# Substitutions in a nanobody against a Cellvibrionaceae monooxygenase family protein

The target was an antibiotic biosynthesis monooxygenase family protein from Cellvibrionaceae.

Target sequence: MIHVLIERELADGMVSTYEQLLKGALRRSFVVSGFIAGEAYSDIDNPHKRILWCKWRSLEDWQRWFHSEERDSLLRQMRPMLIGNEKITVLEH

Starting nanobody, numbered sequentially along the chain: QVQLVESGGGSVQAGGSLRLSCAASGNTSRLYRMGWFRQGPGKEREGVASIEISDGTTYYTDSVKGRFTISQDNAKNTIYLQMNSLKPEDTAMYFCAGTRPYVNNYLSKIFFKYWGRGTQVTVSS

Backbone model:
Amino acid sequence: MIHVLIERELADGMVSTYEQLLKGALRRSFVVSGFIAGEAYSDIDNPHKRILWCKWRSLEDWQRWFHSEERDSLLRQMRPMLIGNEKITVLEH
Amino acid sequence: QVQLVESGGGSVQAGGSLRLSCAASGNTSRLYRMGWFRQGPGKEREGVASIEISDGTTYYTDSVKGRFTISQDNAKNTIYLQMNSLKPEDTAMYFCAGTRPYVNNYLSKIFFKYWGRGTQVTVSS
């Protein structure tokens, strides 16, 4: 089992749009092989800083999703909502 | 799909130089980053250098800074690794790698999808 922490910073005016896109993506993720759970957080001091915490059964399952065309399409939609690049940390026990 | 083919490996004495090449073919229009990884005997594959295709920004692992230079020729879909002042510790199989996702994890192998077969570099003392 692995955990994936994804940090993103939202551009001004994009909070509602980002939250709608993310809710849809998380709902669809339950059919992705190896996905276990995802939870979204905001930084208390900076509401435009967002953190997505995901659980995956294995690194291989997450890598398959990470490199998938579905994720690529999702990130192309998300890109205009973000300042800079997302930061991804992959954790194991 | 993307195919990566390395060339330019070989044997050289310590202090020498080699230039590696990696030609990318197939659906290359969406590659965000390409780079070089290496794997010594009994070791994990480690990142050496990478380059962002869109703007040429480069990153290096600390042990090669000042000695190795990554570059690109976008007209040929090719990246290069100029390796100067080679040390025996640089002996490894060198792999070209590429990835489409736009992330700031520049040298971590887990974010790279496309891999070449590798080219051997051997540095004798």

Every structure and binding outcome described here was computed rather than measured.

## N105W

With N105W in place, predicted binding was weaker than for the starting design, the first template. In the binder's CDR3, Asn105 had hydrogen-bonded to the backbone of target Ile88. The mutant could not be placed reliably on the target, perhaps because tryptophan was too bulky beside that strand.

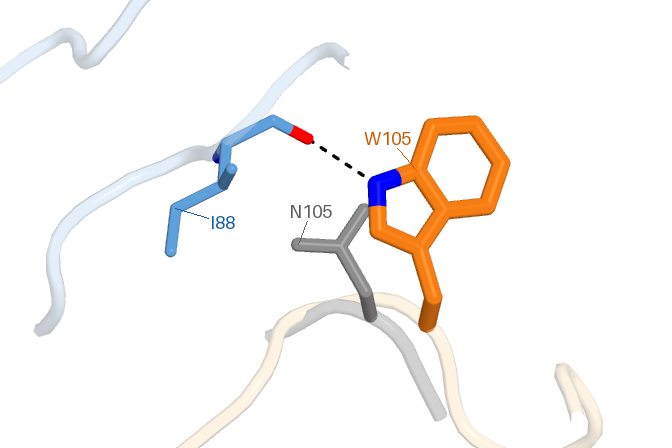
N105W beside target Ile88, with the old side chain gray, the new one orange and the target blue. In every panel, a dashed line is a polar contact in that particular model; some don't hold up in repeat predictions, and the text doesn't count them.

## N104M

Swapping in N104M gave a weaker predicted binder. Asn104 of CDR3 had rested against target Lys87, whereas the mutant had no dependable binding pose. Methionine is longer and lacks asparagine's hydrogen-bonding amide, either of which may have mattered.

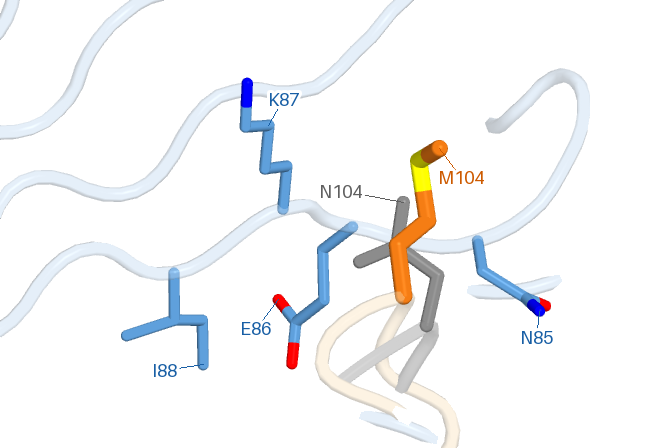
N104M near target Asn85, Glu86, Lys87 and Ile88.

## P101D

In the P101D mutant, modelled recognition of the target was poorer than in the template. Pro101 of CDR3 had lain against Phe66 on a target helix. No convincing complex emerged with aspartate, which plausibly loosened the loop and put a charge against an aromatic surface.

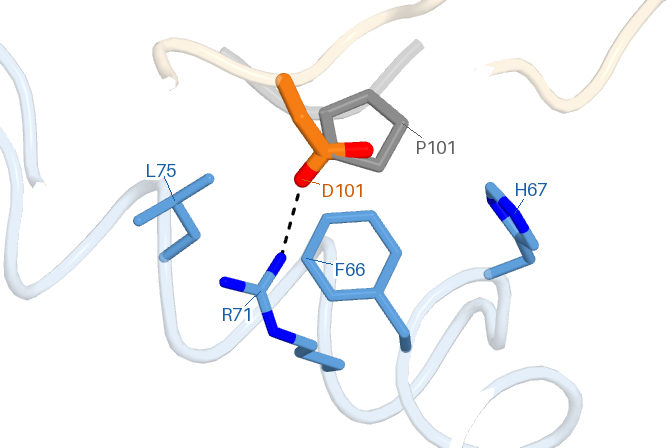
P101D with target Phe66, His67, Arg71 and Leu75.

## Y102R

The predicted interaction benefited from Y102R, and this mutant became the template. Tyr102 of CDR3 had packed against target Arg79 and Asn85; arginine kept only the Arg79 contact, bringing like charges together. Binder Pro101 gained contact with target His67, while binder Lys113 lost its hydrogen bond to that residue's backbone. These changes did not readily explain the gain.

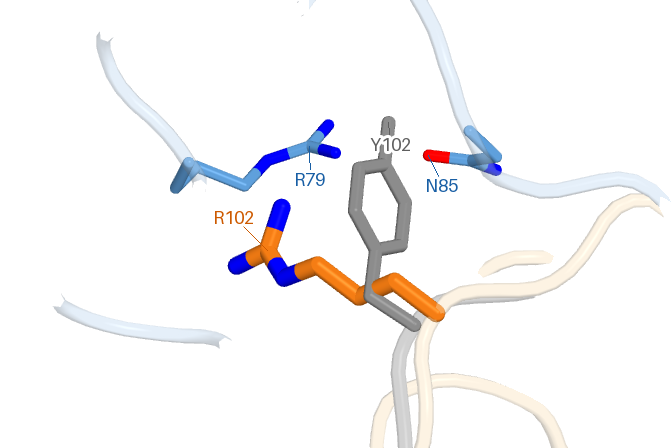
Y102R beside target Arg79 and Asn85.

## E52Q, R100H, R102F and K113T

Given E52Q, R100H, R102F and K113T, the mutant was expected to fall far short of the template. Glu52 of CDR2 and Arg100 of CDR3 had only grazed target Asn85 and Glu69, respectively, while binder Arg102 and Lys113 had leaned on target Arg79 and His67. With all these charges altered together and no trustworthy pose, no single substitution could be blamed.

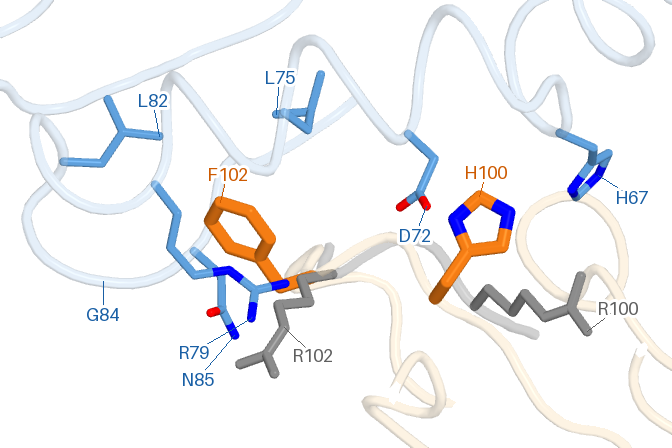
R102F and R100H among target residues including His67, Asp72, Arg79 and Asn85.

## N104H

With N104H in place, predicted binding was stronger, and the substitution was carried forward. In the template, binder Asn104 had hydrogen-bonded to target Asn85 and paired backbone to backbone with target Glu86. Histidine kept the pairing and exchanged the Asn85 bond for packing against target Lys87. Its ring may have offered a broader surface while remaining polar.

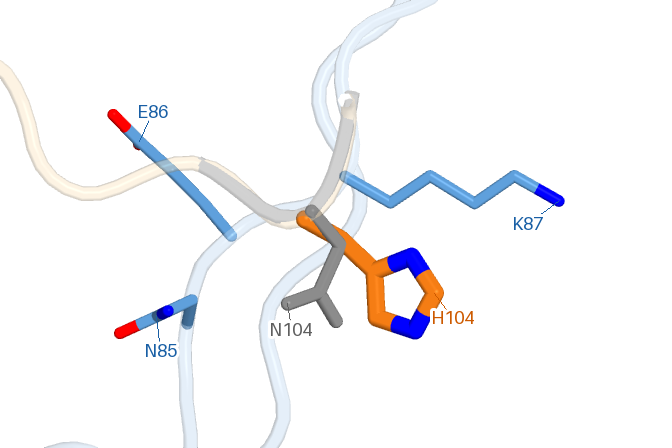
N104H alongside target Asn85, Glu86 and Lys87.

## P101Y, R102Y, V103T and K109R

Swapping in P101Y, R102Y, V103T and K109R left a far weaker predicted binder. Within CDR3, Pro101 had touched target Phe66 and His67, Arg102 target Arg79, and Val103 target Phe66 and Ile88; Lys109 had no lasting contact. The mutant's placement was uncertain. Crowding at 101 or added polarity at 103 could have spoiled the hydrophobic fit, but neither was tested alone.

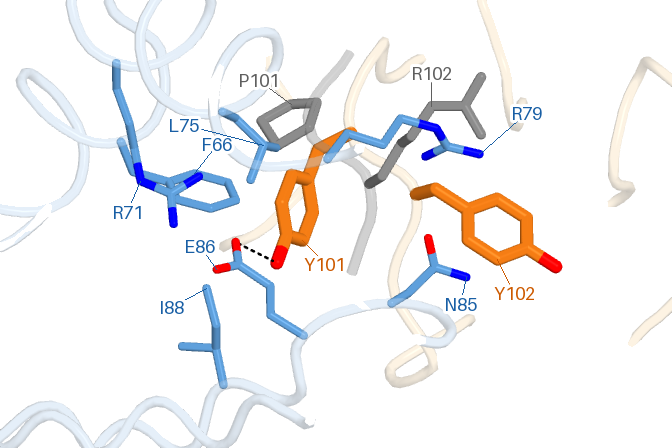
P101Y and R102Y near target residues including Phe66, Arg79, Asn85 and Ile88.

## R30D

In the R30D mutant, computed recognition was far poorer. Arg30 of CDR1 had formed salt bridges with target Glu69 and Asp72, despite lying near target Arg76. Aspartate made no persistent contact, probably because those acidic helix residues repelled it. A new salt bridge from binder Arg100 to target Asp72 did not make up the loss.

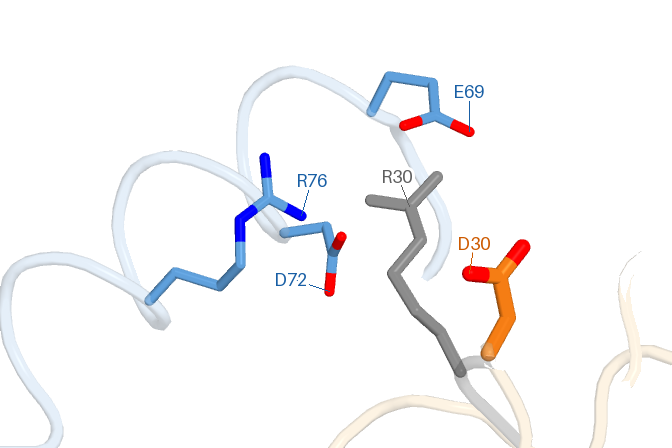
R30D with target Glu69, Asp72 and Arg76.

## R100Y, P101V, H104D and I110N

The predicted interaction suffered greatly from R100Y, P101V, H104D and I110N, all in CDR3. Arg100 had formed a salt bridge with target Glu69 and bonded to the backbone of target His67. Pro101 had met target Phe66 and His67, His104 target Glu86 and Lys87, and Ile110 target Gln63 and Val90. No reliable pose remained, and the effects of changing charge and hydrophobic packing could not be separated.

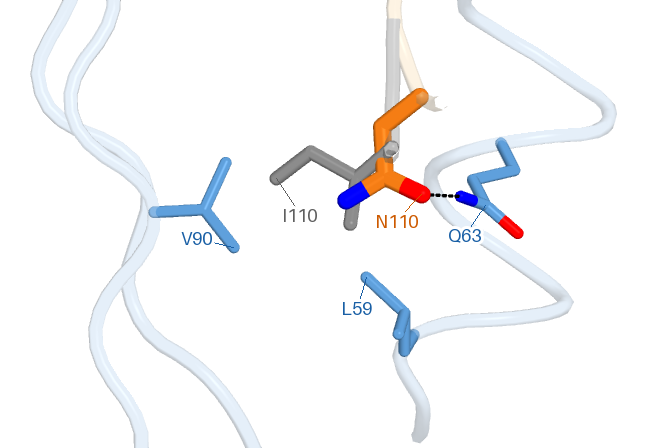
I110N near target Leu59, Gln63 and Val90.

## Y32R, R33G, D55S and R102Y

Given Y32R, R33G, D55S and R102Y, the mutant was expected to surpass the template by a wide margin, and it became the new template. In CDR1, Tyr32 had hydrogen-bonded to target Asn85; Arg32 instead formed a salt bridge with target Asp72, near target Arg76. The restored Tyr102 packed against target Arg79 and Asn85 without arginine's like charge. Binder positions 33 (CDR1) and 55 (CDR2) had no stable contact before or after.

Target Asn85 also gained hydrogen bonds with binder Glu52 and the backbone of binder Val103. Meanwhile, binder Arg100 lost its salt bridge to target Glu69, Val103 its packing against target Phe66, and binder Asn105 its bond to target Ile88. Better charge matching was a plausible cause of the gain, but this mutant alone could not apportion credit.

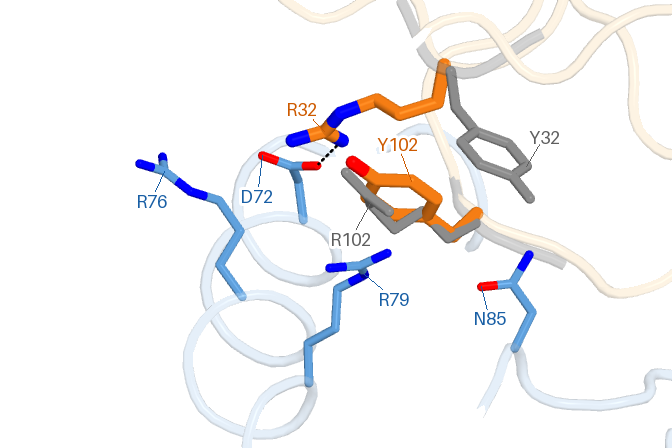
R102Y and Y32R with target Asp72, Arg76, Arg79 and Asn85.

## I110L

With I110L in place, predicted binding was about the same, so the template kept isoleucine. At this CDR3 position, both residues packed against target Val90 and bonded through their backbone to target Gln63. Leucine also reached target Leu59, without evident benefit, suggesting that either hydrophobic shape sufficed.

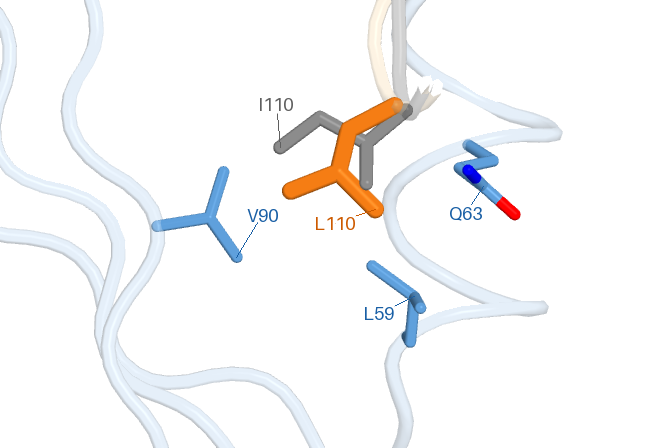
I110L beside target Leu59, Gln63 and Val90.

## R32Y

Swapping tyrosine back in with R32Y gave a weaker predicted binder. The salt bridge to target Asp72 disappeared, and Tyr32 found no steady partner. Binder Arg100 picked up contacts with target His67, Glu69 and Asp72, but these did not compensate. This reversal isolated Arg32 as a contributor to the earlier gain, probably through its charge.

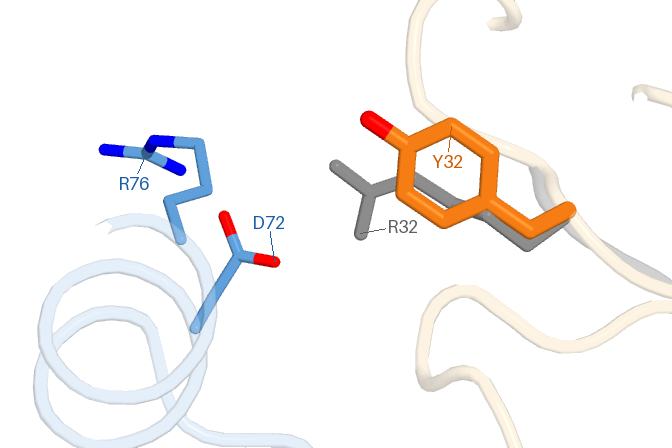
R32Y near target Asp72 and Arg76.

## Y106Q

In the Y106Q mutant, modelled recognition was poorer than in the template. Tyr106 of CDR3 had only brushed target Asn85, and glutamine made no lasting contact. However, Asn85 also lost its packing with binder Tyr102 and its bond to the backbone of binder Val103. The aromatic ring may therefore have supported the loop's shape.

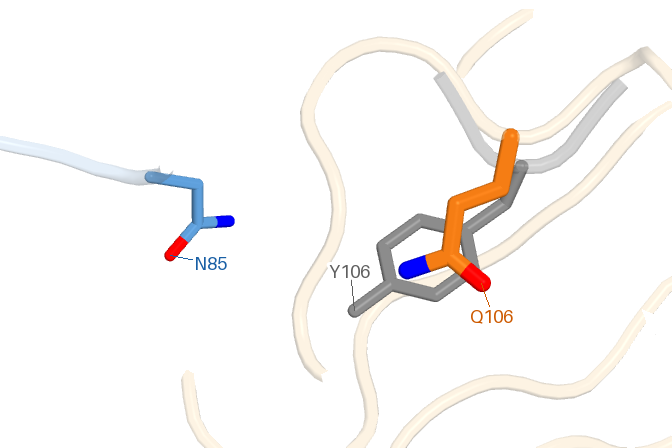
Y106Q near target Asn85.

## R32Y, V103S, H104G and K113A

The predicted interaction suffered heavily from R32Y, V103S, H104G and K113A. Binder position 32 again lost its salt bridge to target Asp72. Ser103 engaged target Glu86 in place of Asn85 and Ile88, while Gly104 gave up histidine's hydrogen bonds and packing along target Glu86 to Ile88. Ala113 still touched target His67, and binder Arg100 regained target Glu69. Losses at both helix and strand may have added up.

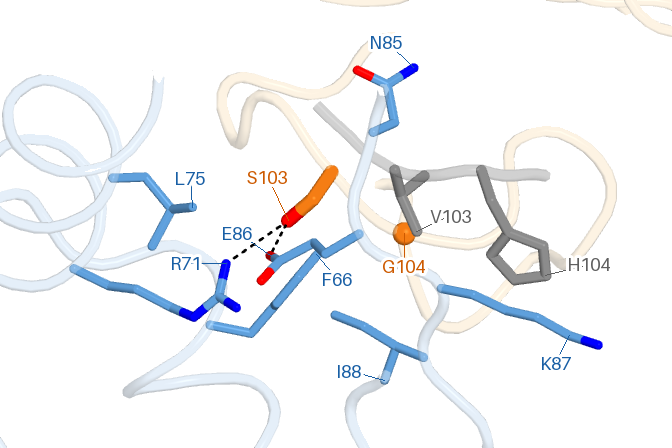
V103S and H104G among target residues including Asn85, Glu86, Lys87 and Ile88.

## R32M

Given R32M, the mutant was expected to fall short of the template. Methionine, long but uncharged, lost the salt bridge to target Asp72 and held no other contact. Binder Arg100 paired with target Glu69, and binder Val103 shifted from target Ile88 to Phe66. Together with R32Y, this suggested that position 32 needed charge more than bulk.

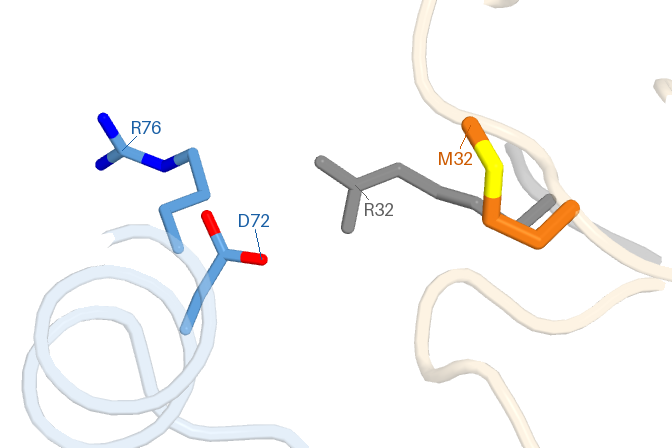
R32M with target Asp72 and Arg76.

## H104M

With H104M in place, predicted binding was weaker. Methionine kept the backbone pairing with target Glu86 and the packing against target Lys87, but lost histidine's packing against target Ile88 and its hydrogen bond to that backbone. New salt bridges from binder Glu52 and Arg100 to target Arg79 and Glu69, respectively, did not offset this. As with N104M, a side chain able to hydrogen-bond seemed preferable.

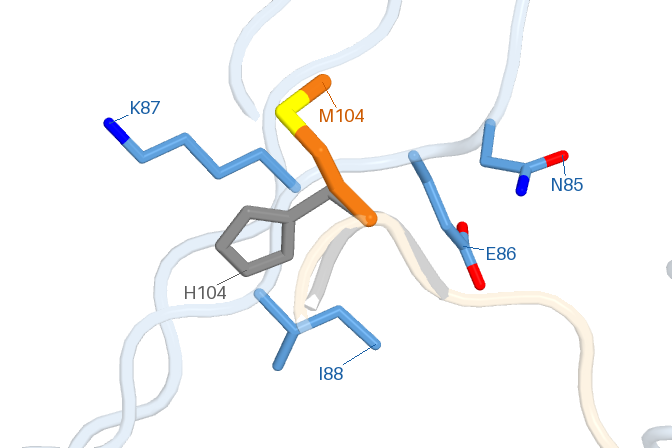
H104M alongside target Asn85, Glu86, Lys87 and Ile88.

## Y106T

Swapping in Y106T left a weaker predicted binder. Threonine lost tyrosine's glancing contact with target Asn85, and binder Tyr102 again came away from that residue, although binder Val103 gained packing against target Phe66. The resemblance to Y106Q supported an indirect, structural role for binder Tyr106.

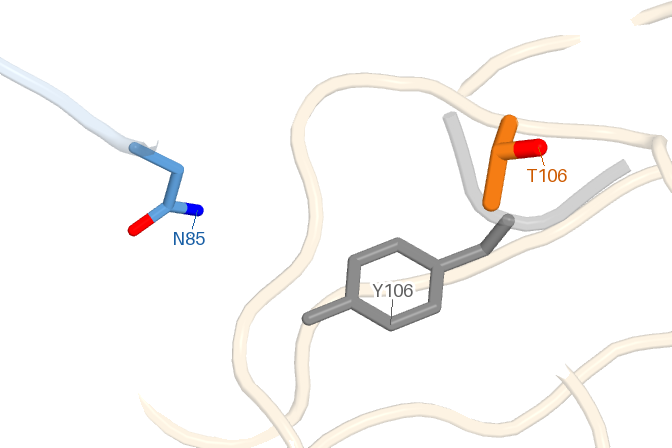
Y106T beside target Asn85.

## Y102D

In the Y102D mutant, computed recognition was poorer, and the template was retained. Tyrosine had rested against target Arg79 and Asn85, whereas aspartate scarcely reached them and formed no salt bridge with Arg79. Binder Val103 moved from target Ile88 to Phe66, and binder Arg100 paired with target Glu69. Since arginine had also served at 102, reach and packing seemed more important than charge.

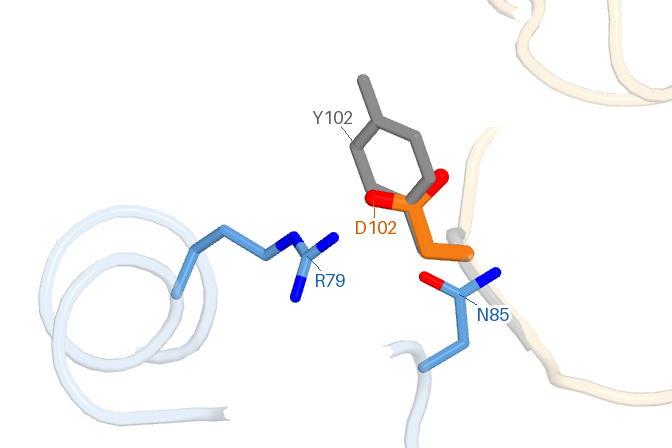
Y102D near target Arg79 and Asn85.

## The final design and what the predictions favored

The best design came from the Y32R, R33G, D55S and R102Y mutant. Because position 102 had returned to tyrosine, it differed from the start by Y32R, R33G, D55S and N104H. Its predicted binding was far better than the starting design's, and its interface was modelled with confidence.

Final sequence: QVQLVESGGGSVQAGGSLRLSCAASGNTSRLRGMGWFRQGPGKEREGVASIEISSGTTYYTDSVKGRFTISQDNAKNTIYLQMNSLKPEDTAMYFCAGTRPYVHNYLSKIFFKYWGRGTQVTVSS

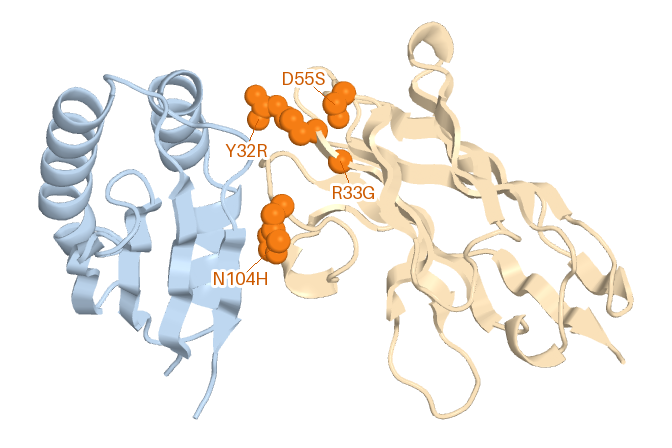
The final complex, with the target pale blue, the binder pale orange and side chains that differ from the start as orange spheres.

In CDR1, the predictions favored arginines at 30 and 32, facing the acidic helical patch of target Glu69 and Asp72, even with target Arg76 nearby. Binder Gly33 and Ser55 were never tested alone, so their value remained unknown.

In CDR3, they favored proline at 101 against target Phe66 and His67, a large side chain at 102 reaching target Arg79, and histidine at 104 along target Glu86 to Ile88. Tyr106 was worth keeping, apparently as loop support, and either isoleucine or leucine suited position 110 against target Val90. Binder Val103 covered target Ile88, and binder Phe111 lay against target Trp62, Phe66 and Ile88. Hydrophobic residues seemed appropriate at both, although Val103 was changed only in combinations and Phe111 never.

The predictions disfavored aspartate at binder positions 30, 101 and 102, uncharged replacements at 32, methionine at 104, tryptophan at 105 and smaller polar residues at 106. Every mutant that changed several CDR3 residues at once was predicted to bind far more weakly, which argued for altering that loop one position at a time.